Biochemist: The target is a NifU family protein from Nannocystaceae, possibly a single domain of it.

Its sequence is MLDGEALIERVREVLAECRPMIQQDGGDLHLLDIKDDIVHVALSGNCIGCPSSQATLKQGIEKRLRLRIPQIKGVASPQLQ

The starting antibody Fv is VH: QVQLVQSGAEVKKPGASVKVSCKASGYTSTDYVIHWVRQAPGQGLEWIGKILYDSGTAHFNQKFEDRATLTVDRSTSTVYMELSSLRSEDTAVYYCAKEFEGAMGYWGQGTTVTVSS VL: DIQMTQSPSSLSASVGDRVTITCRTSGNIYYVLAWYQQKPGKAPKLLIYNAKNLADAVPSRFSGSGSGTDYTLTISSLQPEDFATYYCQHYYSKPPTFGGGTKVEIK

In silico complex, binder last:
């Protein structure tokens, strides 16, 4: 089980694998916080504008995070509610 | 340690073009993003655009899209910003910056471009 | 374009003072905001990214907070080397834009 800084660093590594494809289209992905094994992210960019596209991207990020870091319980975004 | 070294100061006449270089050194990663930002004398900061080093894909502030060009020379680890059809209001210090977590984490020393008749 | 309104435009403070600089945005930027320090004749230096995360080698007296459209940079105990101009910047949408700056004078 990873703690504090070790968990943050591992999450940052996995998110870095996701960013190039998003950045190619003019968007980006930002790690905001990790609380209770939930990774909080924000999505940026004009081409990632609609909530359904953001929801699909969030689900893909969550799937990869949980595969690579099994202790992760989910991904949340302040933009999606 | 990441270092960005920019080319020297330029003096240009209106209507000319300028090409500023930004050479990266440090650990050998090629999947980074370089931003270009300018600062007119006594004024704030203005984003010009960015280029993804690996793919060469560039994104621009709409204000500069018809005059700015960003390119990569991978053999020399150098990024170039070219601004054409220069006007006096283009007089500024031009900075390159390496992205960190979406922000501009590491900055070059700046290149002064002066446009005067 | 998202406008960034920074206040105050300048301030004077003594060494040891708590300094607060605010940045207000014309739309929600969901914490996608950085703070930079710039000294005369030098390039800007990243202090804070994603609203509250301290950049490498930045003293812990610097902190960021806020949400939505209101963000704050705090210097808990001002030091002589903190004389500089401070800029906020969003990178939530294209183009990223900067605040007008806050000049901090020590005295």
């Amino acid at each position: 089980m990873l703690d504090g800084e070790a968990l943050i660093e591992r999450v940052r590594e996995v998110l870095a694998e996701c960013r190039p494809m998003i950045q190619q289209d003019g968007g980006d992905l930002h790690l905001l916080d990790i609380k209770d094994d939930i990774v909080h992210v924000a999505l940026s960019g004009n081409c990632i504008g609609c909530p359904s596209s953001q929801a699909t991207l969030k689900q893909g990020i969550e799937k990869r995070l949980r595969l690579r870091i099994p202790q992760i319980k989910g991904v949340a975004s302040p933009q999606l509610q | 340690q990441v270092q960005l070294v920019q080319s020297g100061a330029e003096v240009k006449k209106p209507g000319a073009s300028v090409k500023v270089s930004c050479k990266a050194s440090g650990y050998t990663s090629t999947d980074y993003v370089i931003h270009w930002v300018r600062q007119a004398p006594g004024q704030g900061l203005e984003w010009i655009g960015k280029i993804l080093y690996d793919s060469g894909t560039a994104h621009f502030n709409q204000k500069f899209e018809d005059r700015a060009t960003l390119t990569v020379d991978r053999s020399t680890s150098t990024v170039y910003m070219e601004l054409s059809s220069l006007r006096s209001e283009d007089t500024a210090v031009y900075y390159c910056a390496k992205e960190f977590e979406g922000a501009m984490g590491y900055w070059g020393q700046g290149t002064t471009v002066t446009v005067s008749s | 374009d998202i406008q960034m309104t920074q206040s105050p435009s300048s301030l004077s403070a003594s060494v040891g003072d708590r300094v607060t600089i605010t940045c207000r945005t014309s739309g929600n930027i969901y914490y996608v905001l950085a703070w930079y320090q710039q000294k005369p004749g030098k390039a800007p230096k990243l202090l804070i990214y994603n609203a509250k995360n301290l950049a490498d080698a930045v003293p812990s007296r610097f902190s960021g907070s806020g949400s939505g459209t209101d963000y704050t940079l705090t210097i808990s105990s001002l030091q002589p080397e903190d004389f500089a101009t401070y800029y906020c910047q969003h990178y939530y949408s294209k183009p990223p834009t900067f605040g007008g700056g806050t000049k901090v004078e020590i005295k």

Where is the site?

Structural biologist: The heavy chain, HC, faces target helix residues R12, R19, Q23 and Q24. The light chain, LC, covers the target strand from H30 to D33, plus S44, G45, P78 and Q79. Numbering is sequential along each chain, and antibody residues carry HC or LC. Every structure and shift in binding here is a prediction, not a measurement.

Biochemist: Each step starts from the best design so far, the parent. What happens with HC T57P, LC Y31P and LC N50D?

Structural biologist: HC T57 hydrogen-bonds to target Q24, LC Y31 rests against L32 and P78, and LC N50 bonds to the L31 backbone. The modelled interaction gets much weaker, and no reliable pose emerges. The prolines may distort their loops, but the three effects cannot be separated.

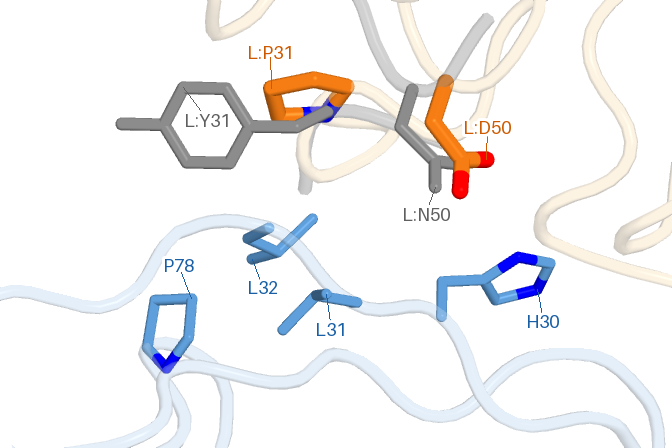
LC N50D and LC Y31P near target H30, L31, L32 and P78, with old side chains gray, new ones orange and target residues blue. In every panel, a dashed line is a polar contact in that particular model; some don't hold up in repeat predictions, and the text doesn't count them.

Biochemist: What about LC Y30G, LC N53E and LC S93P?

Structural biologist: LC Y30 lies against target P78 and Q79, while LC N53 grazes L31 and L32, and LC S93 grazes G45. This set is predicted to diminish binding sharply. Its placement is uncertain, though losing the ring plausibly contributes.

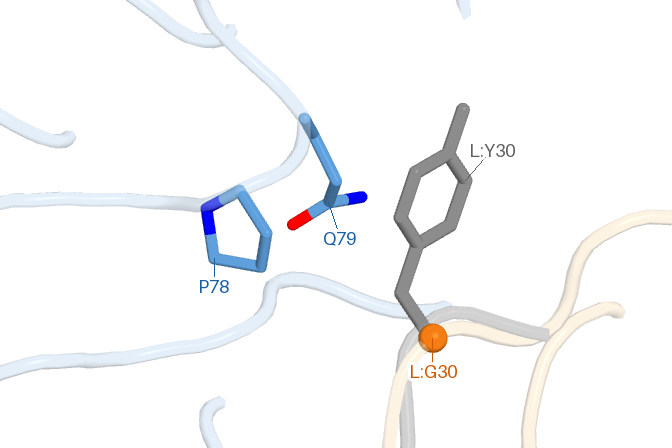
LC Y30G, overlaid on the parent's pose, beside target P78 and Q79.

Biochemist: And LC Y31G alone?

Structural biologist: That CDR-L1 tyrosine covers target L32 and P78. The replacement is expected to reduce affinity. Glycine makes no lasting contact, which suggests that this nonpolar patch needs a side chain over it.

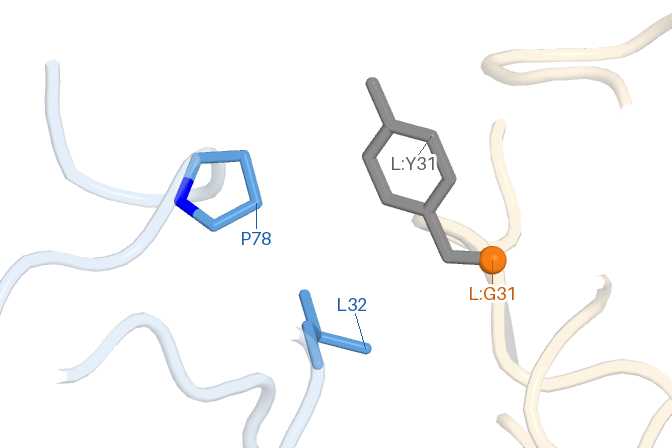
LC Y31G beside target L32 and P78.

Biochemist: How do HC G102L, LC Y49F and LC Y92K fare?

Structural biologist: HC G102 brushes target R19, D28 and H30, and LC Y49 brushes R12. LC Y92 sits against S44, hydrogen-bonds to Q79 and pairs backbones with G45. Predicted binding diminishes greatly, with no dependable structure to say why. Leucine might crowd the glycine's space, or lysine might substitute poorly for the ring.

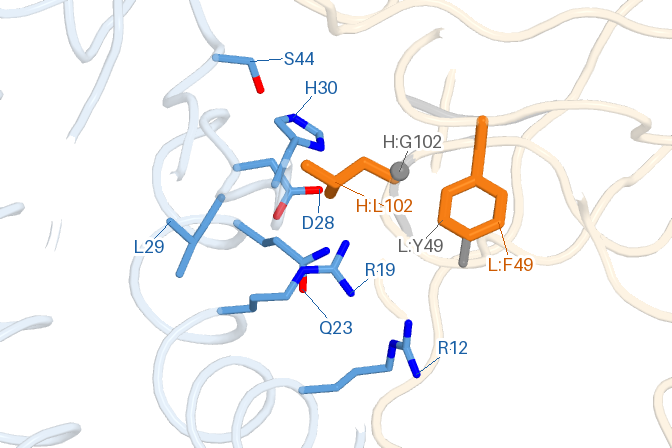
HC G102L and LC Y49F, overlaid on the parent's pose, near target R12, R19, D28 and H30.

Biochemist: What does LC Y30R do?

Structural biologist: The tyrosine leans on target P78 and Q79, and with arginine the modelled interaction gets weaker. Both contacts survive, but LC Y92 loses its hydrogen bond to Q79. A flat ring may support this target loop better than a flexible, charged chain.

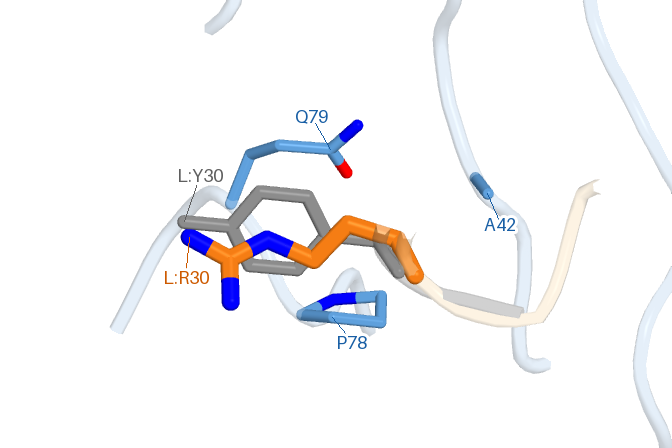
LC Y30R near target A42, P78 and Q79.

Biochemist: Suppose LC Y30P, LC V32Y and LC Y92H come together.

Structural biologist: LC Y30 meets target P78 and Q79, LC V32 meets H30, and LC Y92 meets S44, G45 and Q79. The combination is expected to reduce affinity severely, and the new contacts cannot be assigned. Lost packing and crowding at target H30 are both possible causes.

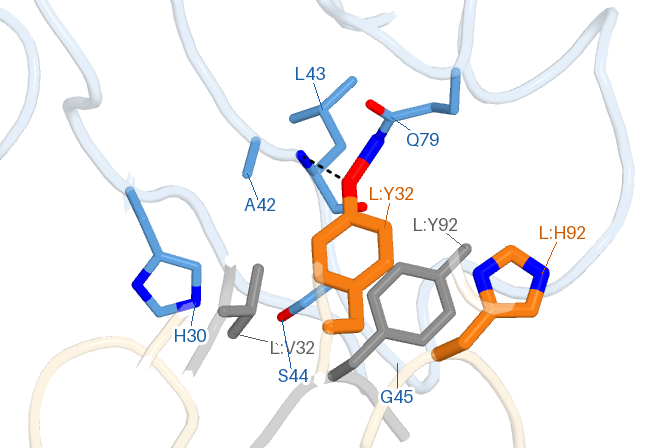
LC Y92H and LC V32Y near target H30, S44, G45 and Q79.

Biochemist: And HC L52Y with LC Y31W and LC Y92R?

Structural biologist: HC L52, in CDR-H2, nestles against target Q23 and Q24. LC Y31 covers L32 and P78, and LC Y92 engages S44, G45 and Q79. The modelled interaction gets far weaker, leaving no trustworthy arrangement. The larger rings may not fit, although no single replacement can be blamed.

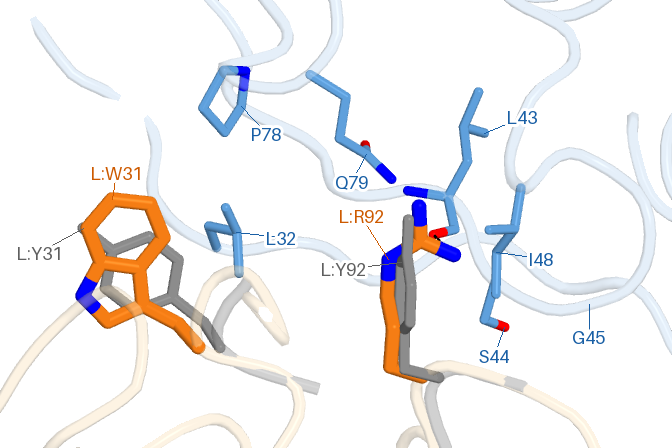
LC Y92R and LC Y31W near target L32, S44, G45, P78 and Q79.

Biochemist: What follows from HC L52Q, LC N50D and LC Y92V?

Structural biologist: In the parent, HC L52 contacts target Q23 and Q24, LC N50 the L31 backbone, and LC Y92 the group of S44, G45 and Q79. This step is predicted to diminish binding. HC Q52 only skims Q23, LC D50 switches to packing and hydrogen bonding with H30, and LC V92 keeps just the backbone bond to G45. HC E101 gains a salt bridge to R19, but HC S55 and HC T57 both release Q24. Those losses probably outweigh the gains.

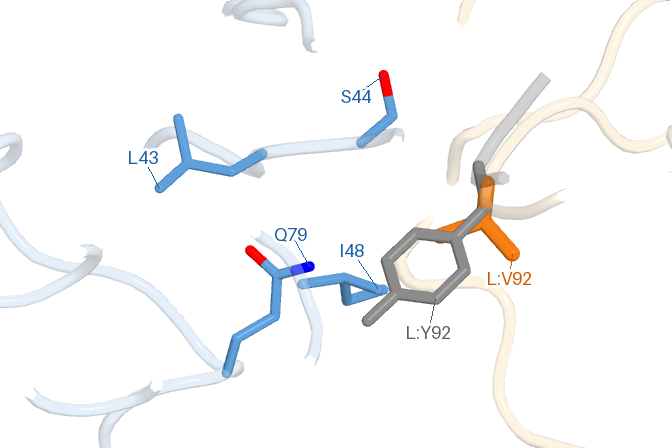
LC Y92V near target L43, S44, I48 and Q79.

Biochemist: What about LC Y49F by itself?

Structural biologist: This framework tyrosine just reaches target R12. Expected affinity stays about the same, so the parent is retained. Phenylalanine makes the same light contact, suggesting that the hydroxyl adds little.

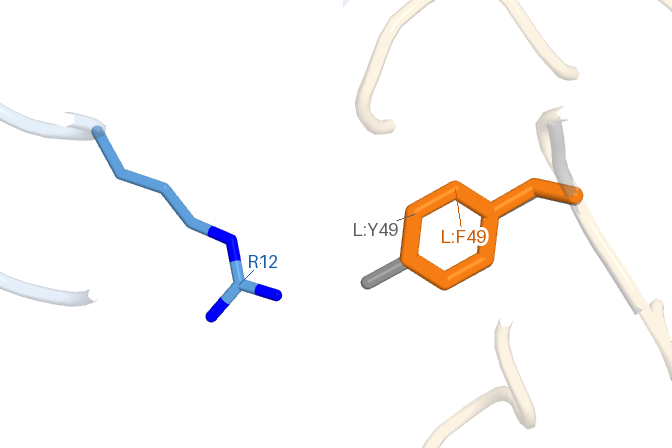
LC Y49F beside target R12.

Biochemist: How about HC L52Y, HC G102S and LC Y31E?

Structural biologist: HC L52 presses against target Q23 and Q24, HC G102 skims R19, D28 and H30, and LC Y31 covers L32 and P78. Together the replacements are predicted to diminish binding greatly. Without a credible pose the cause is speculative, but glutamate seems ill suited to a nonpolar patch beside target D33.

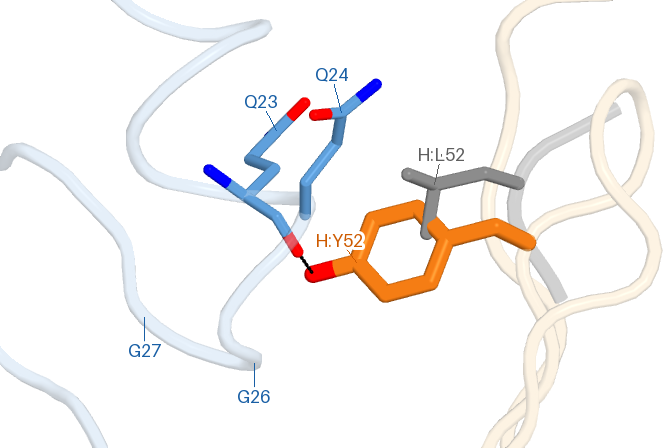
HC L52Y near target Q23, Q24, G26 and G27.

Biochemist: And LC N50Y?

Structural biologist: This CDR-L2 asparagine hydrogen-bonds to the backbone of target L31. With tyrosine, the modelled interaction gets much weaker and the pose is unresolved. Most likely a bulky ring cannot fit where a short polar group approaches the strand.

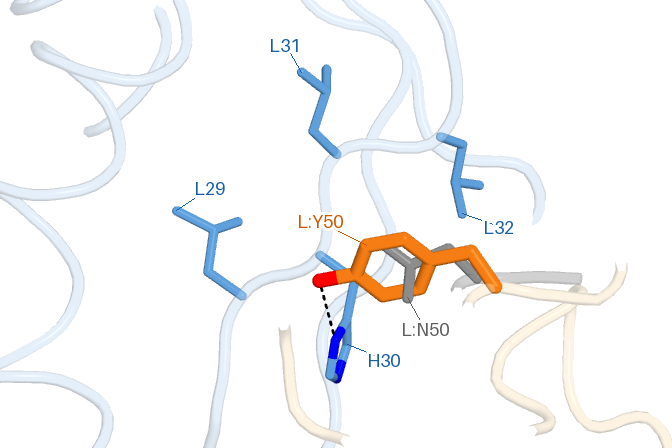
LC N50Y near target L29, H30, L31 and L32.

Biochemist: What comes of LC N53S, LC S93N and LC K94R?

Structural biologist: The originals make glancing contacts: LC N53 with target L31 and L32, LC S93 with G45, and LC K94 with N46. Predicted binding is essentially unchanged, and the starting design remains the parent. LC S53 has no steady partner, LC N93 brushes G45 and N46, and LC R94 forms a backbone hydrogen bond with N46. Meanwhile LC K52 loses its salt bridge to D33, so gain and loss may cancel.

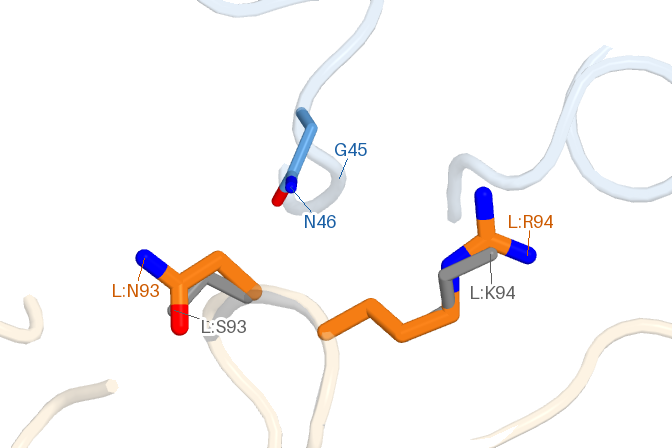
LC S93N and LC K94R beside target G45 and N46.

Biochemist: How does LC Y30E compare?

Structural biologist: It replaces the ring on target P78 and Q79, and is expected to reduce affinity. Glutamate holds only Q79, while the LC K52 bridge to D33 and the LC Y92 bond to Q79 disappear. With either charge faring worse here, the aromatic surface is probably what matters.

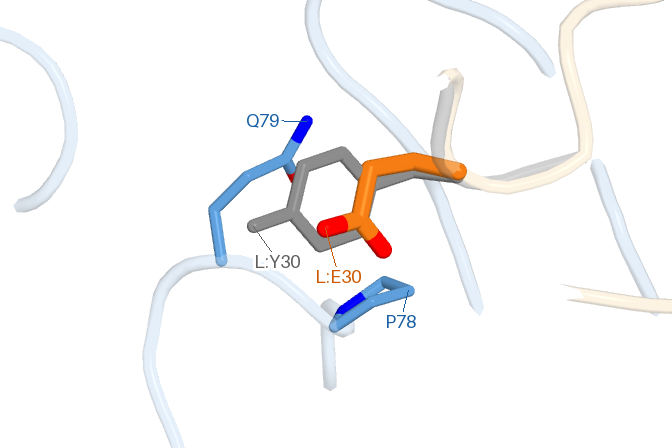
LC Y30E beside target P78 and Q79.

Biochemist: What does HC E99D do?

Structural biologist: This CDR-H3 glutamate forms a salt bridge with target R19 and a hydrogen bond with Q23, close to the like-charged D28. The modelled interaction gets stronger, making this the new parent. Aspartate keeps the bridge, loses the Q23 bond and remains near D28, while HC E101 gains a backbone hydrogen bond with target H30. The shorter acid may let the loop settle more snugly.

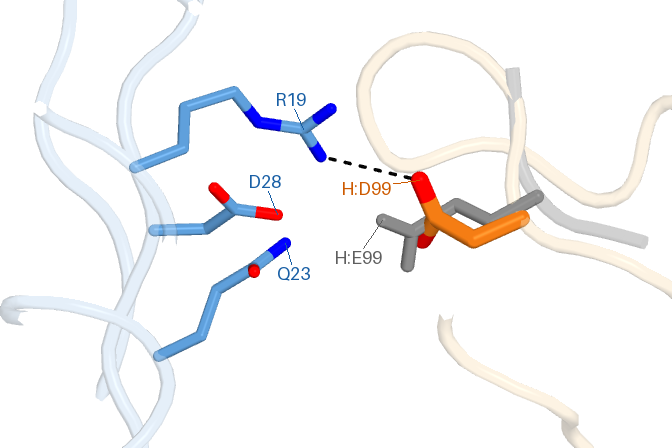
HC E99D near target R19, Q23 and D28.

Biochemist: And HC S55T, HC F100Y and LC Y31R on that parent?

Structural biologist: HC S55 hydrogen-bonds to target Q24, HC F100 has no persistent target contact, and LC Y31 covers L32 and P78. The step is predicted to boost binding, and all three are kept. HC T55 preserves the bond and adds packing against Q24, presumably through its extra methyl group. HC Y100 still lacks a steady partner. LC R31 gives up P78 but lies along L32 and forms a salt bridge with D33. Arginine's long stem and charged tip seem to suit that pair, though the credit cannot be divided among the replacements.

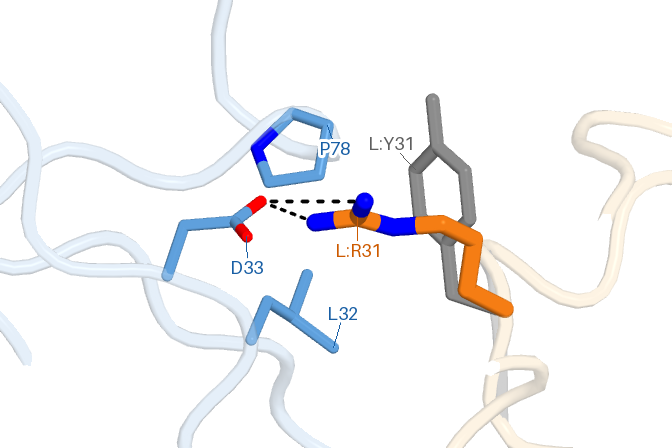
LC Y31R near target L32, D33 and P78.

Biochemist: Which design is best overall?

Structural biologist: The one carrying HC S55T, HC E99D, HC F100Y and LC Y31R. Together they are expected to enhance affinity greatly over the start, and the interface is modelled with confidence.

Its sequence is VH: QVQLVQSGAEVKKPGASVKVSCKASGYTSTDYVIHWVRQAPGQGLEWIGKILYDTGTAHFNQKFEDRATLTVDRSTSTVYMELSSLRSEDTAVYYCAKDYEGAMGYWGQGTTVTVSS VL: DIQMTQSPSSLSASVGDRVTITCRTSGNIYRVLAWYQQKPGKAPKLLIYNAKNLADAVPSRFSGSGSGTDYTLTISSLQPEDFATYYCQHYYSKPPTFGGGTKVEIK

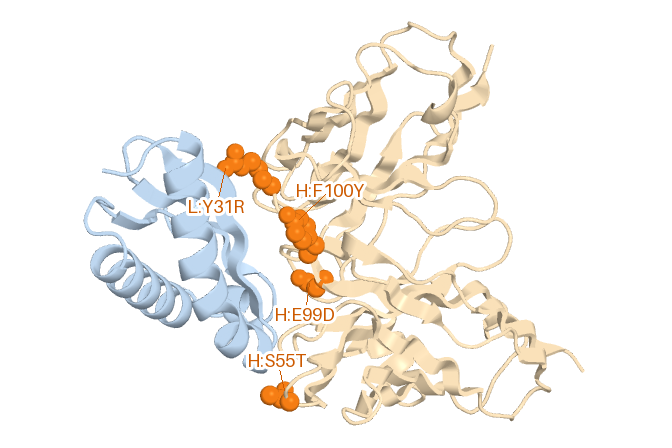
The whole final complex, with the target pale blue, the binder pale orange and side chains that differ from the start as orange spheres.

Biochemist: So what does this target want from a binder?

Structural biologist: On the helical side, the predictions favor acids facing the target's arginines: a short HC D99 for R19, and HC E101 for R12. Target Q23 and Q24 are held by nonpolar HC L52 and by hydrogen bonds from HC T55, HC T57 and HC H59.

Along the strand, they favor a small polar LC N50 at the L31 backbone, LC V32 and LC Y91 against H30, and positive LC R31 and LC K52 by D33. The loops suit an aromatic LC Y30 on P78 and Q79, and LC Y92, which pairs backbones with G45 and rests against I48 in the final model.

They disfavor charge at LC position 30, glycine at LC 31 and a bulky ring at LC 50. Loop prolines and replacements of HC L52, HC G102 or LC Y92 also accompany weaker predicted binding, but only in combinations, so those warnings are less certain.